Q: What is the target, and where does the binder sit on it?

A: It is an avidin family protein from Nitrosomonas. The binder, a nanobody, is modelled against a patch of strands and neighbouring loops rich in acidic residues. All structures and binding effects here are computed, not measured in a laboratory.

Q: The target sequence is: MSTDFTNWQIFQSNEDVLIIHSTLNGDQLTGTVVTDDEELVGQLNGSVTGTGFGSIADFKIFWDDGSVGSYLGTLDHDIRLVGITFSVDDPVTQETFVSS

The starting nanobody is: EVQLLESGGGEVQPGGSLRLSCAASGFTFSDYAMSWYRQAPGKQREWVSHIRADGVINYAESVKGRFTISRDNAKNTLYLQMSSLRAEDTAVYYCARISYDGVRKQYVWGQGTLVTVKP

How do they meet?

A: Numbering runs sequentially along each chain, without an antibody scheme. The binder's CDR3 loop lies across the strands, with its Tyr100 against target Leu18, Leu40 and Trp63. CDR2 meets target Glu38, Glu39 and Val41, while CDR1 reaches target Glu39 and Asp65. Each step changes the best binder so far, called the reference, and is compared with it.

Q: Is p.Ala53Arg + p.Val103Asn harmful or helpful?

A: Helpful, the predictions suggest, and this becomes the reference. In CDR2, Ala53 has no steady contact, whereas Arg53 rests against target Asp64 and hydrogen-bonds to its backbone. In CDR3, Asn103 keeps valine's contacts, and its amide adds hydrogen bonds to the backbone of target Thr85 and Thr93. This step alone cannot divide the credit.

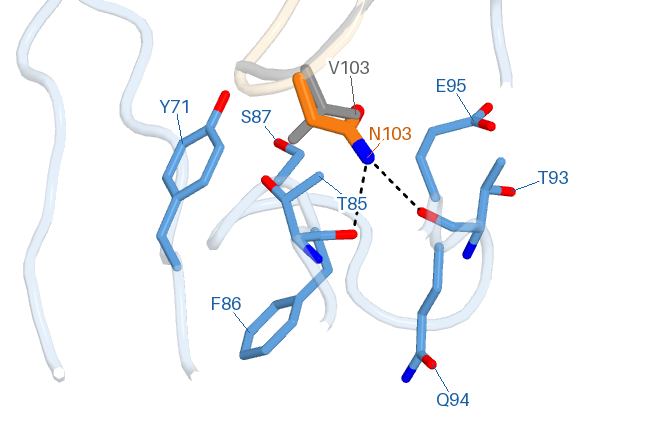
Binder change p.Val103Asn, with the old side chain gray, the new one orange, and target residues including Thr85, Phe86 and Thr93 blue. Here and below, any dashes link polar atoms that lie close in one sampled model; the description keeps to bonds found in a majority of the models.

Q: Does p.Arg52Asn weaken or strengthen the association with the target?

A: It weakens it greatly in the prediction. Arg52 in CDR2 hydrogen-bonds to the backbone of target Glu38 and lies against target Glu39 and Val41. The variant has no reliable placement, perhaps because short, neutral asparagine cannot span this acidic loop.

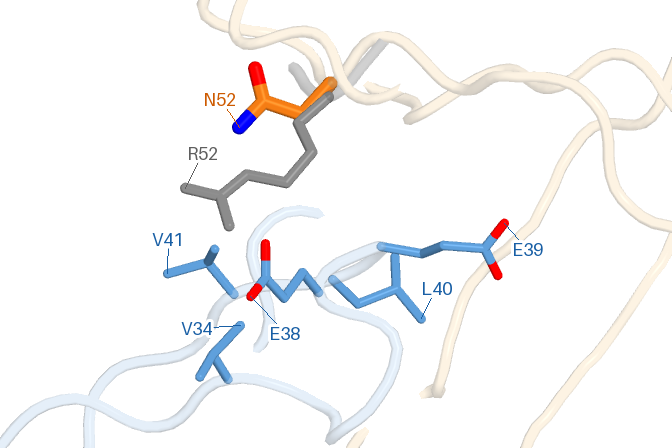
p.Arg52Asn overlaid on the reference pose, near target Glu38, Glu39 and Val41.

Q: Is p.Arg53Ile + p.Tyr100Asp an upgrade over the reference?

A: No, it's a large predicted downgrade, with the binding geometry unresolved. Binder Tyr100 fills a partly hydrophobic patch and hydrogen-bonds to target Gln12 and Asp16. Aspartate would remove the ring and bring negative charge near acids. Isoleucine also cannot make Arg53's side-chain hydrogen bond, so both changes may contribute.

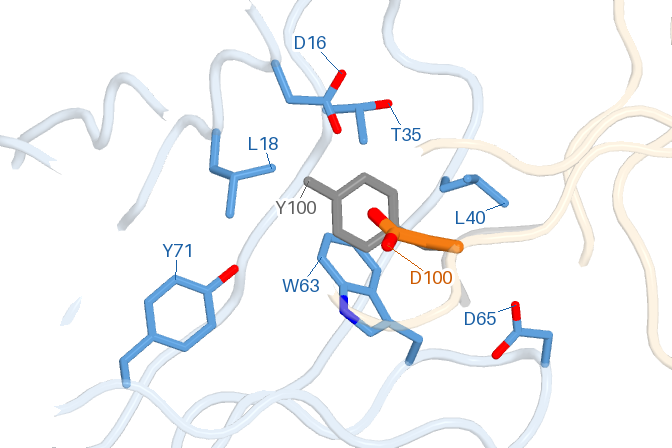
p.Tyr100Asp overlaid on the reference pose, near target Asp16, Leu40 and Trp63.

Q: What's p.Arg52Lys likely to do to binding?

A: Likely diminish it, as the model has it, and the pose becomes uncertain. Lysine keeps the positive charge, so charge alone seems insufficient. Arginine's flat guanidinium group may be better at bonding to the target's Glu38 backbone while lying against its neighbours.

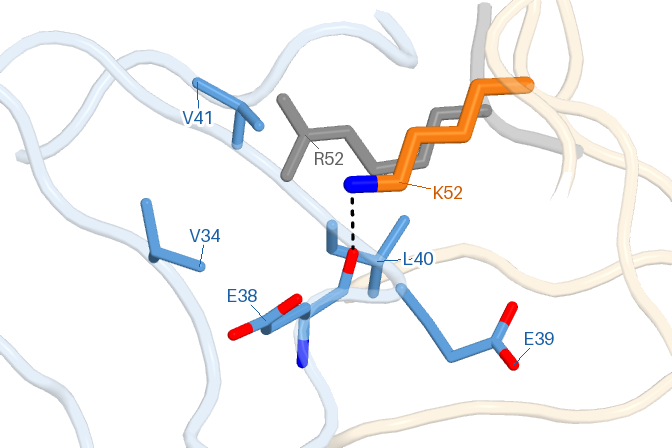
p.Arg52Lys beside target Glu38, Glu39 and Val41.

Q: Does p.Ser99Leu + p.Tyr100Arg harm or help?

A: It harms predicted binding, and no dependable complex emerges. In the reference CDR3, Ser99 touches target Asp65 and Tyr100 nestles against target Leu40 and Trp63. Arginine suits the site's charge but may replace the ring poorly, and leucine may crowd the loop.

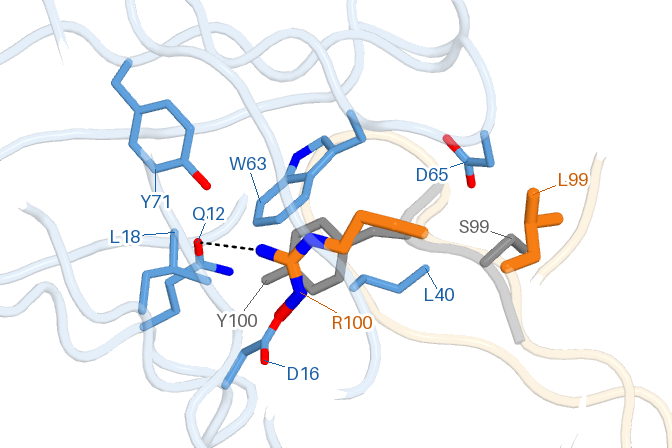
p.Ser99Leu + p.Tyr100Arg among target Asp16, Trp63 and Asp65.

Q: Is the association weaker or stronger with p.Asp31Thr + p.Ser35Arg?

A: Weaker, by prediction. These CDR1 residues only graze the target in the reference, Asp31 at target Asp64 and Asp65, and Ser35 at target Glu39. Arginine may be too bulky here, but the variant's placement is unclear and the contacts explain little.

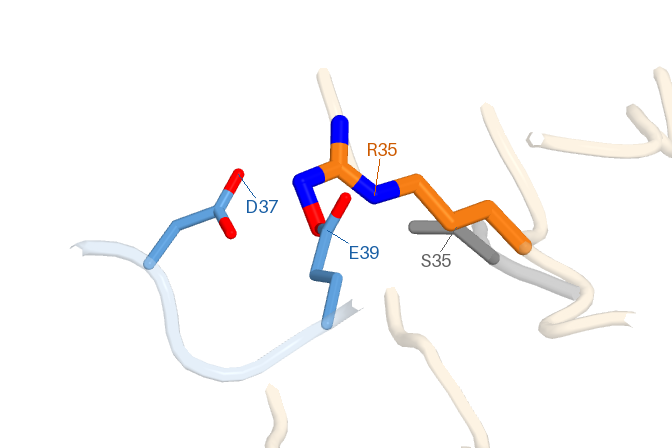
p.Ser35Arg beside target Asp37 and Glu39.

Q: Is p.Gly102Ile + p.Asn103Gln an upgrade?

A: No, it's a computed downgrade, without a trustworthy pose. Binder Gly102 hydrogen-bonds through its backbone to target Trp63 and Ser67, while binder Asn103 fits against target Thr85 and Phe86. A branched residue followed by a longer amide could distort this stretch of CDR3.

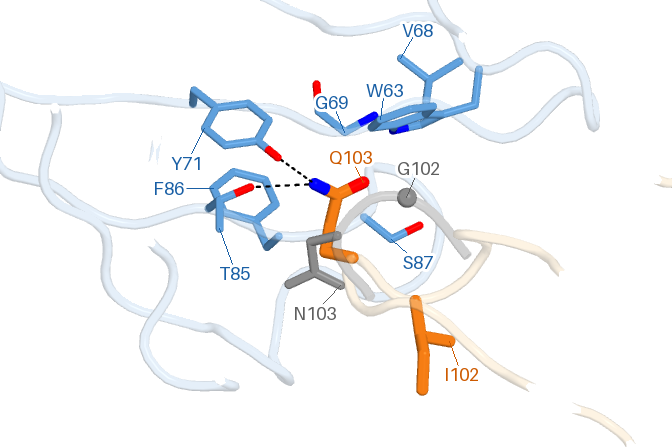
p.Gly102Ile + p.Asn103Gln near target Trp63, Thr85 and Phe86.

Q: What's p.His50Lys + p.Arg104Trp likely to do?

A: Likely diminish binding sharply, and the model cannot settle on an arrangement. His50 in CDR2 lies against target Glu38 and Glu39, bonding to the former's backbone, and Arg104 in CDR3 touches target Thr93. Losing the histidine's fit, adding a bulky indole, or both could be responsible.

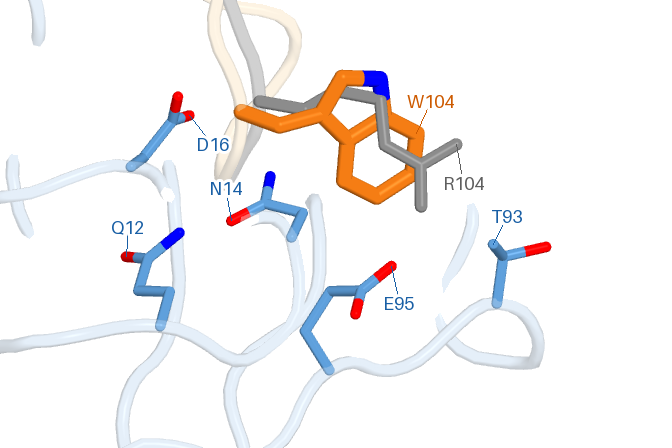
p.Arg104Trp near target Asn14, Thr93 and Glu95.

Q: Is p.Ile98His + p.Tyr100Ser harmful or helpful?

A: Very harmful, apparently, with no credible modelled pose. Binder Ile98 and Tyr100 both lean on target Leu40. A more polar histidine and a much smaller serine would plausibly strip away that hydrophobic cover.

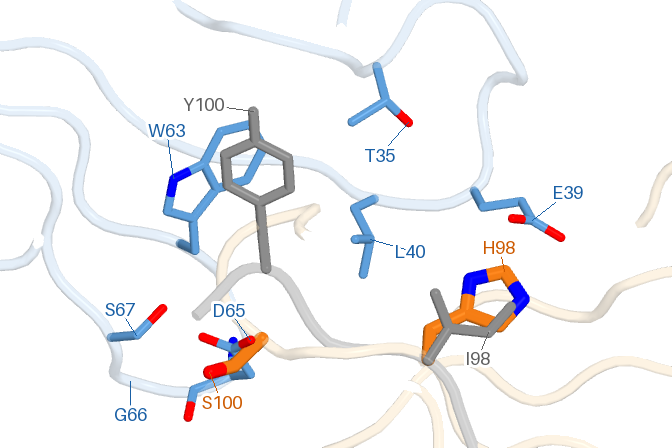
p.Ile98His + p.Tyr100Ser overlaid on the reference pose, near target Glu39, Leu40 and Trp63.

Q: Does p.Arg53Ala weaken or strengthen the association?

A: It does neither, as predicted here, so the reference keeps Arg53. Restoring alanine removes the contacts with target Asp64 at little apparent cost. The variant differs from the start only by Asn103, which suggests that asparagine supplies the first step's gain.

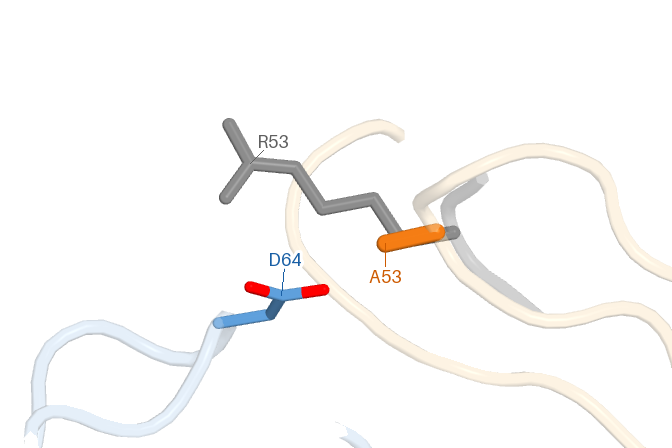
p.Arg53Ala beside target Asp64.

Q: Is p.Asn103Arg an upgrade for binding?

A: No, it's a predicted downgrade. Arginine keeps the backbone bonds to target Gln12 and Asn14 and gains a salt bridge to target Glu95, but loses asparagine's bonds to the backbone of target Thr85 and Thr93. Nearby, binder Asp101 gains a backbone bond to target Ser87, binder Gly102 loses its bond to target Trp63, and binder Arg104 leaves target Thr93. The new attraction seemingly fails to repay the disturbed fit.

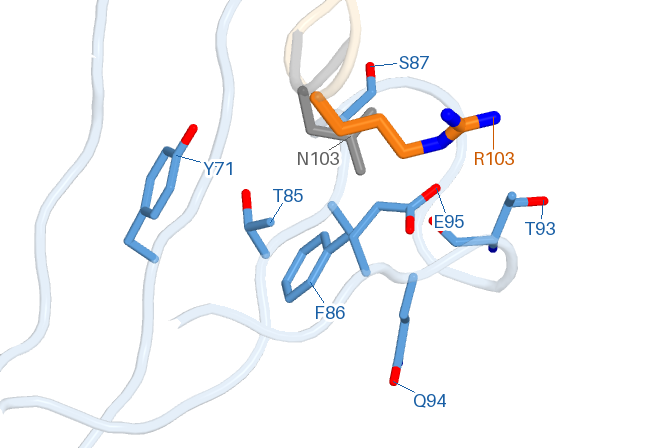
p.Asn103Arg near target Thr85, Thr93 and Glu95.

Q: What's the likely effect of p.Gly102His + p.Asn103Leu?

A: Binding is expected to fall steeply, and the new contacts are uncertain. Leucine is close to asparagine in size but cannot form its side-chain hydrogen bonds. Histidine might also disturb glycine's backbone bonds to target Trp63 and Ser67, though the effects cannot be separated.

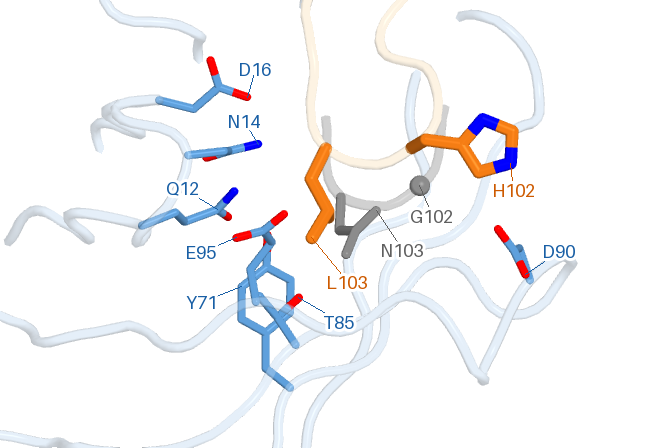
p.Gly102His + p.Asn103Leu near target Gln12, Thr85 and Asp90.

Q: Is p.Gly102Phe harmful or helpful?

A: Helpful, according to the model, and Phe102 joins the reference. Glycine's backbone bonds to target Trp63 and Ser67 give way to packing against target Asp90. Binder Asn103 now bonds to target Thr85's side chain instead of its backbone and touches target Ser87. Binder Ser99 and Tyr100 lose packing against target Asp65 and Thr35, respectively. The ring may cover enough surface to compensate, though the contacts don't clearly explain the gain.

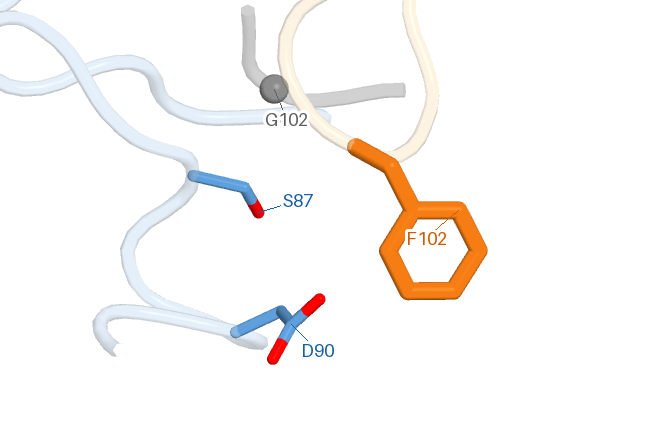
p.Gly102Phe near target Ser87 and Asp90, with the previous binder overlaid on the new pose.

Q: Does p.Lys105Tyr loosen or tighten the association?

A: It loosens it severely in the prediction, leaving the pose in doubt. Lys105 in CDR3 forms salt bridges with target Asp37 and Glu39, and a backbone bond to target Asp16. Neutral tyrosine cannot supply that charge pairing, which probably explains the loss.

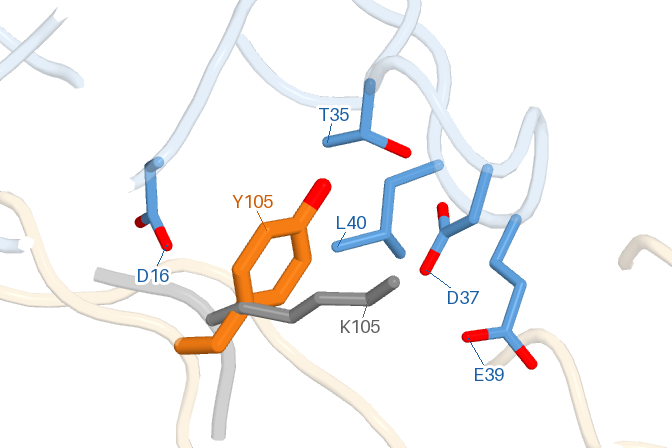
p.Lys105Tyr overlaid on the reference pose, near target Asp16, Asp37 and Glu39.

Q: Is p.His50Asp an upgrade over the reference?

A: No, it's a major computed downgrade, with no convincing placement. Histidine fits against target Glu38 and Glu39 and bonds to the backbone there. Aspartate would give up the ring and probably repel both glutamates.

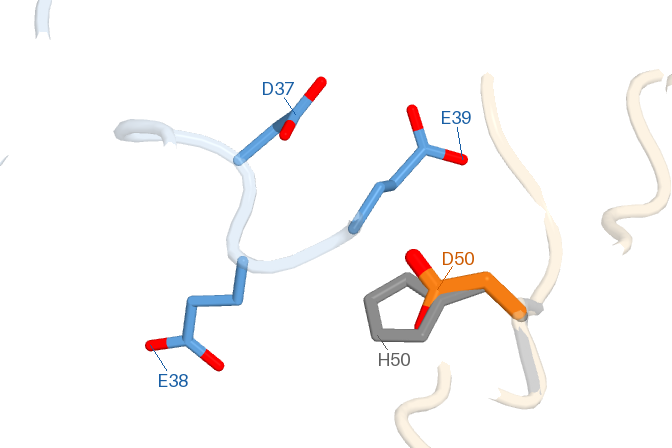
p.His50Asp overlaid on the reference pose, beside target Asp37, Glu38 and Glu39.

Q: What's p.Tyr100Met + p.Tyr107Asn likely to do to binding?

A: Likely diminish it greatly, and the modelled complex is unreliable. Methionine is hydrophobic but cannot reproduce binder Tyr100's hydrogen bonds to target Gln12 and Asp16. Further along CDR3, asparagine may be too short to keep Tyr107's bond to target Glu39.

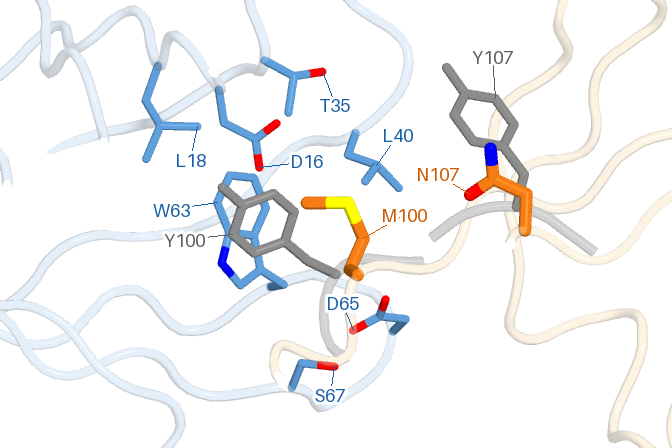
p.Tyr100Met + p.Tyr107Asn overlaid on the reference pose, with target Asp16, Leu40 and Trp63.

Q: Is p.Ser99Arg + p.Asp101Gly harmful or helpful?

A: Very harmful, the prediction indicates, with no well-defined pose. Binder Ser99 only brushes target Leu40 and Asp65, and binder Asp101 sits close to the latter's like charge. Removing that repulsion sounds useful, but glycine may slacken CDR3, or arginine may lack room.

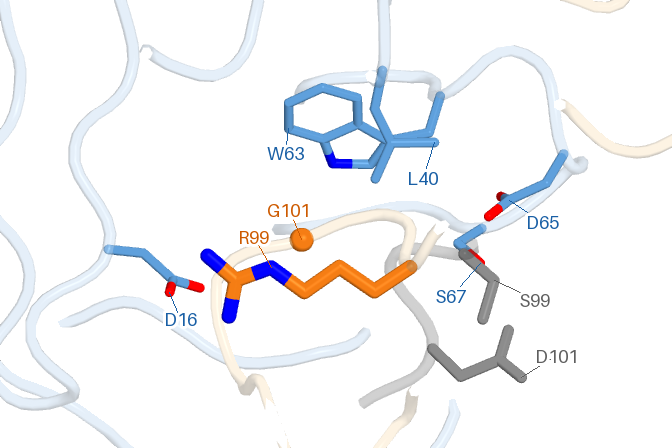
p.Ser99Arg + p.Asp101Gly overlaid on the reference pose, near target Leu40, Asp65 and Ser67.

Q: Does p.Tyr32His + p.Arg52Lys weaken or strengthen the association?

A: It is predicted to weaken it greatly, and the binder's position is unclear. Lysine at 52 is already unfavorable alone in an earlier reference. Shrinking Tyr32 in CDR1, which rests against target Asp65, may add to the cost.

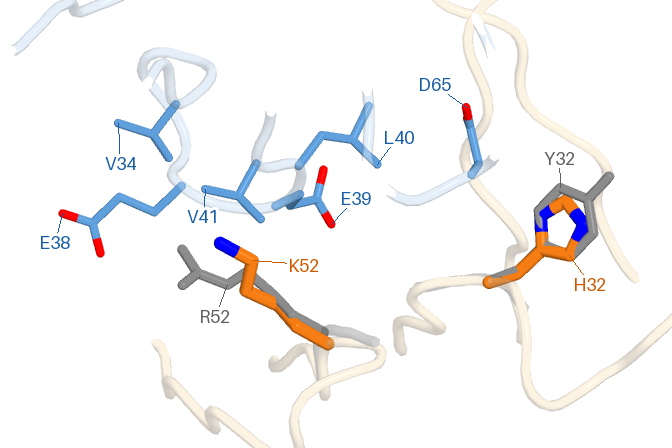
p.Tyr32His + p.Arg52Lys overlaid on the reference pose, near target Glu38, Val41 and Asp65.

Q: Is p.Ile98Val + p.Asp101Thr an upgrade?

A: Yes, it's a large predicted upgrade and becomes the reference. Binder Val98 keeps isoleucine's packing against target Glu39 and Leu40. Binder Thr101 lightly touches target Asp65 and Ser67, without aspartate's like charge. Binder Ser99 and Tyr100 regain packing against target Asp65 and Thr35, respectively. Less repulsion and less bulk may let CDR3 settle closer, but neither change is tested alone.

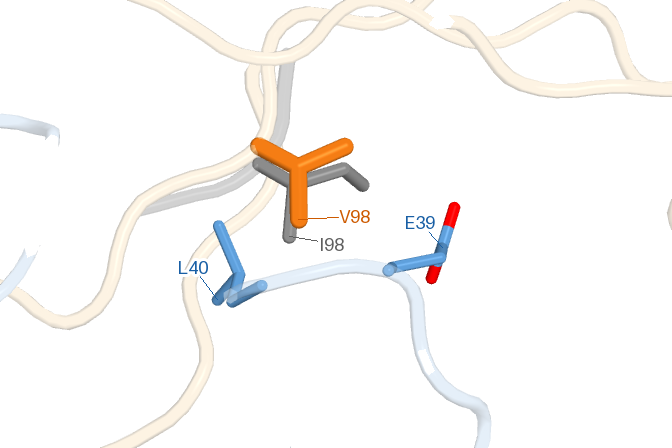
p.Ile98Val beside target Glu39 and Leu40.

Q: Which design comes out best overall?

A: The one carrying p.Ala53Arg + p.Ile98Val + p.Asp101Thr + p.Gly102Phe + p.Val103Asn. It is predicted to bind far better than the start, with a confidently modelled interface.

Its sequence is: EVQLLESGGGEVQPGGSLRLSCAASGFTFSDYAMSWYRQAPGKQREWVSHIRRDGVINYAESVKGRFTISRDNAKNTLYLQMSSLRAEDTAVYYCARVSYTFNRKQYVWGQGTLVTVKP

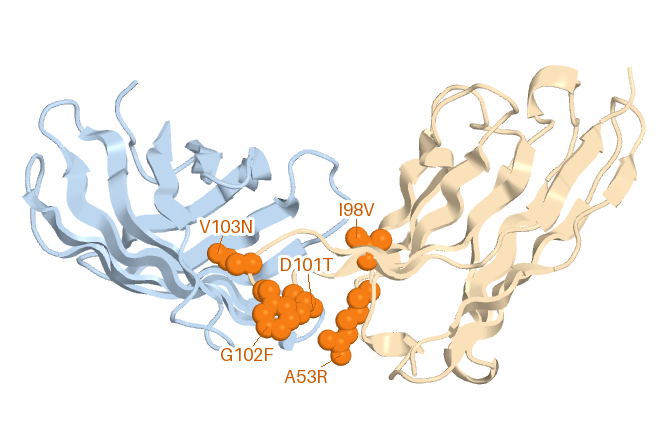
The whole final complex, with the target pale blue, the binder pale orange, and side chains that differ from the start as orange spheres.

Q: What does this target want from a binder?

A: The predictions favor a binder that complements the target's acidic Asp37 to Glu39 loop in both shape and charge. Binder His50, Arg52 and Lys105 appear to carry that side, since a single substitution at each costs predicted binding, even lysine for arginine. Binder Ser35, Tyr37 and Tyr107 add hydrogen bonds to target Glu39, while binder Arg53 seems optional.

In CDR3, they favor Tyr100, which combines aromatic packing with hydrogen bonding, although its replacements all come paired with other changes. They also favor a compact amide at 103, phenylalanine over glycine at 102, and a small hydrophobic valine at 98 together with neutral threonine at 101.

They argue against placing acids beside the target's acids, and against assuming that any positive charge helps: variants with arginine at binder positions 35, 99, 100 or 103 all fare worse, though only 103 is tested alone. Charge appears useful only where the side chain also fits.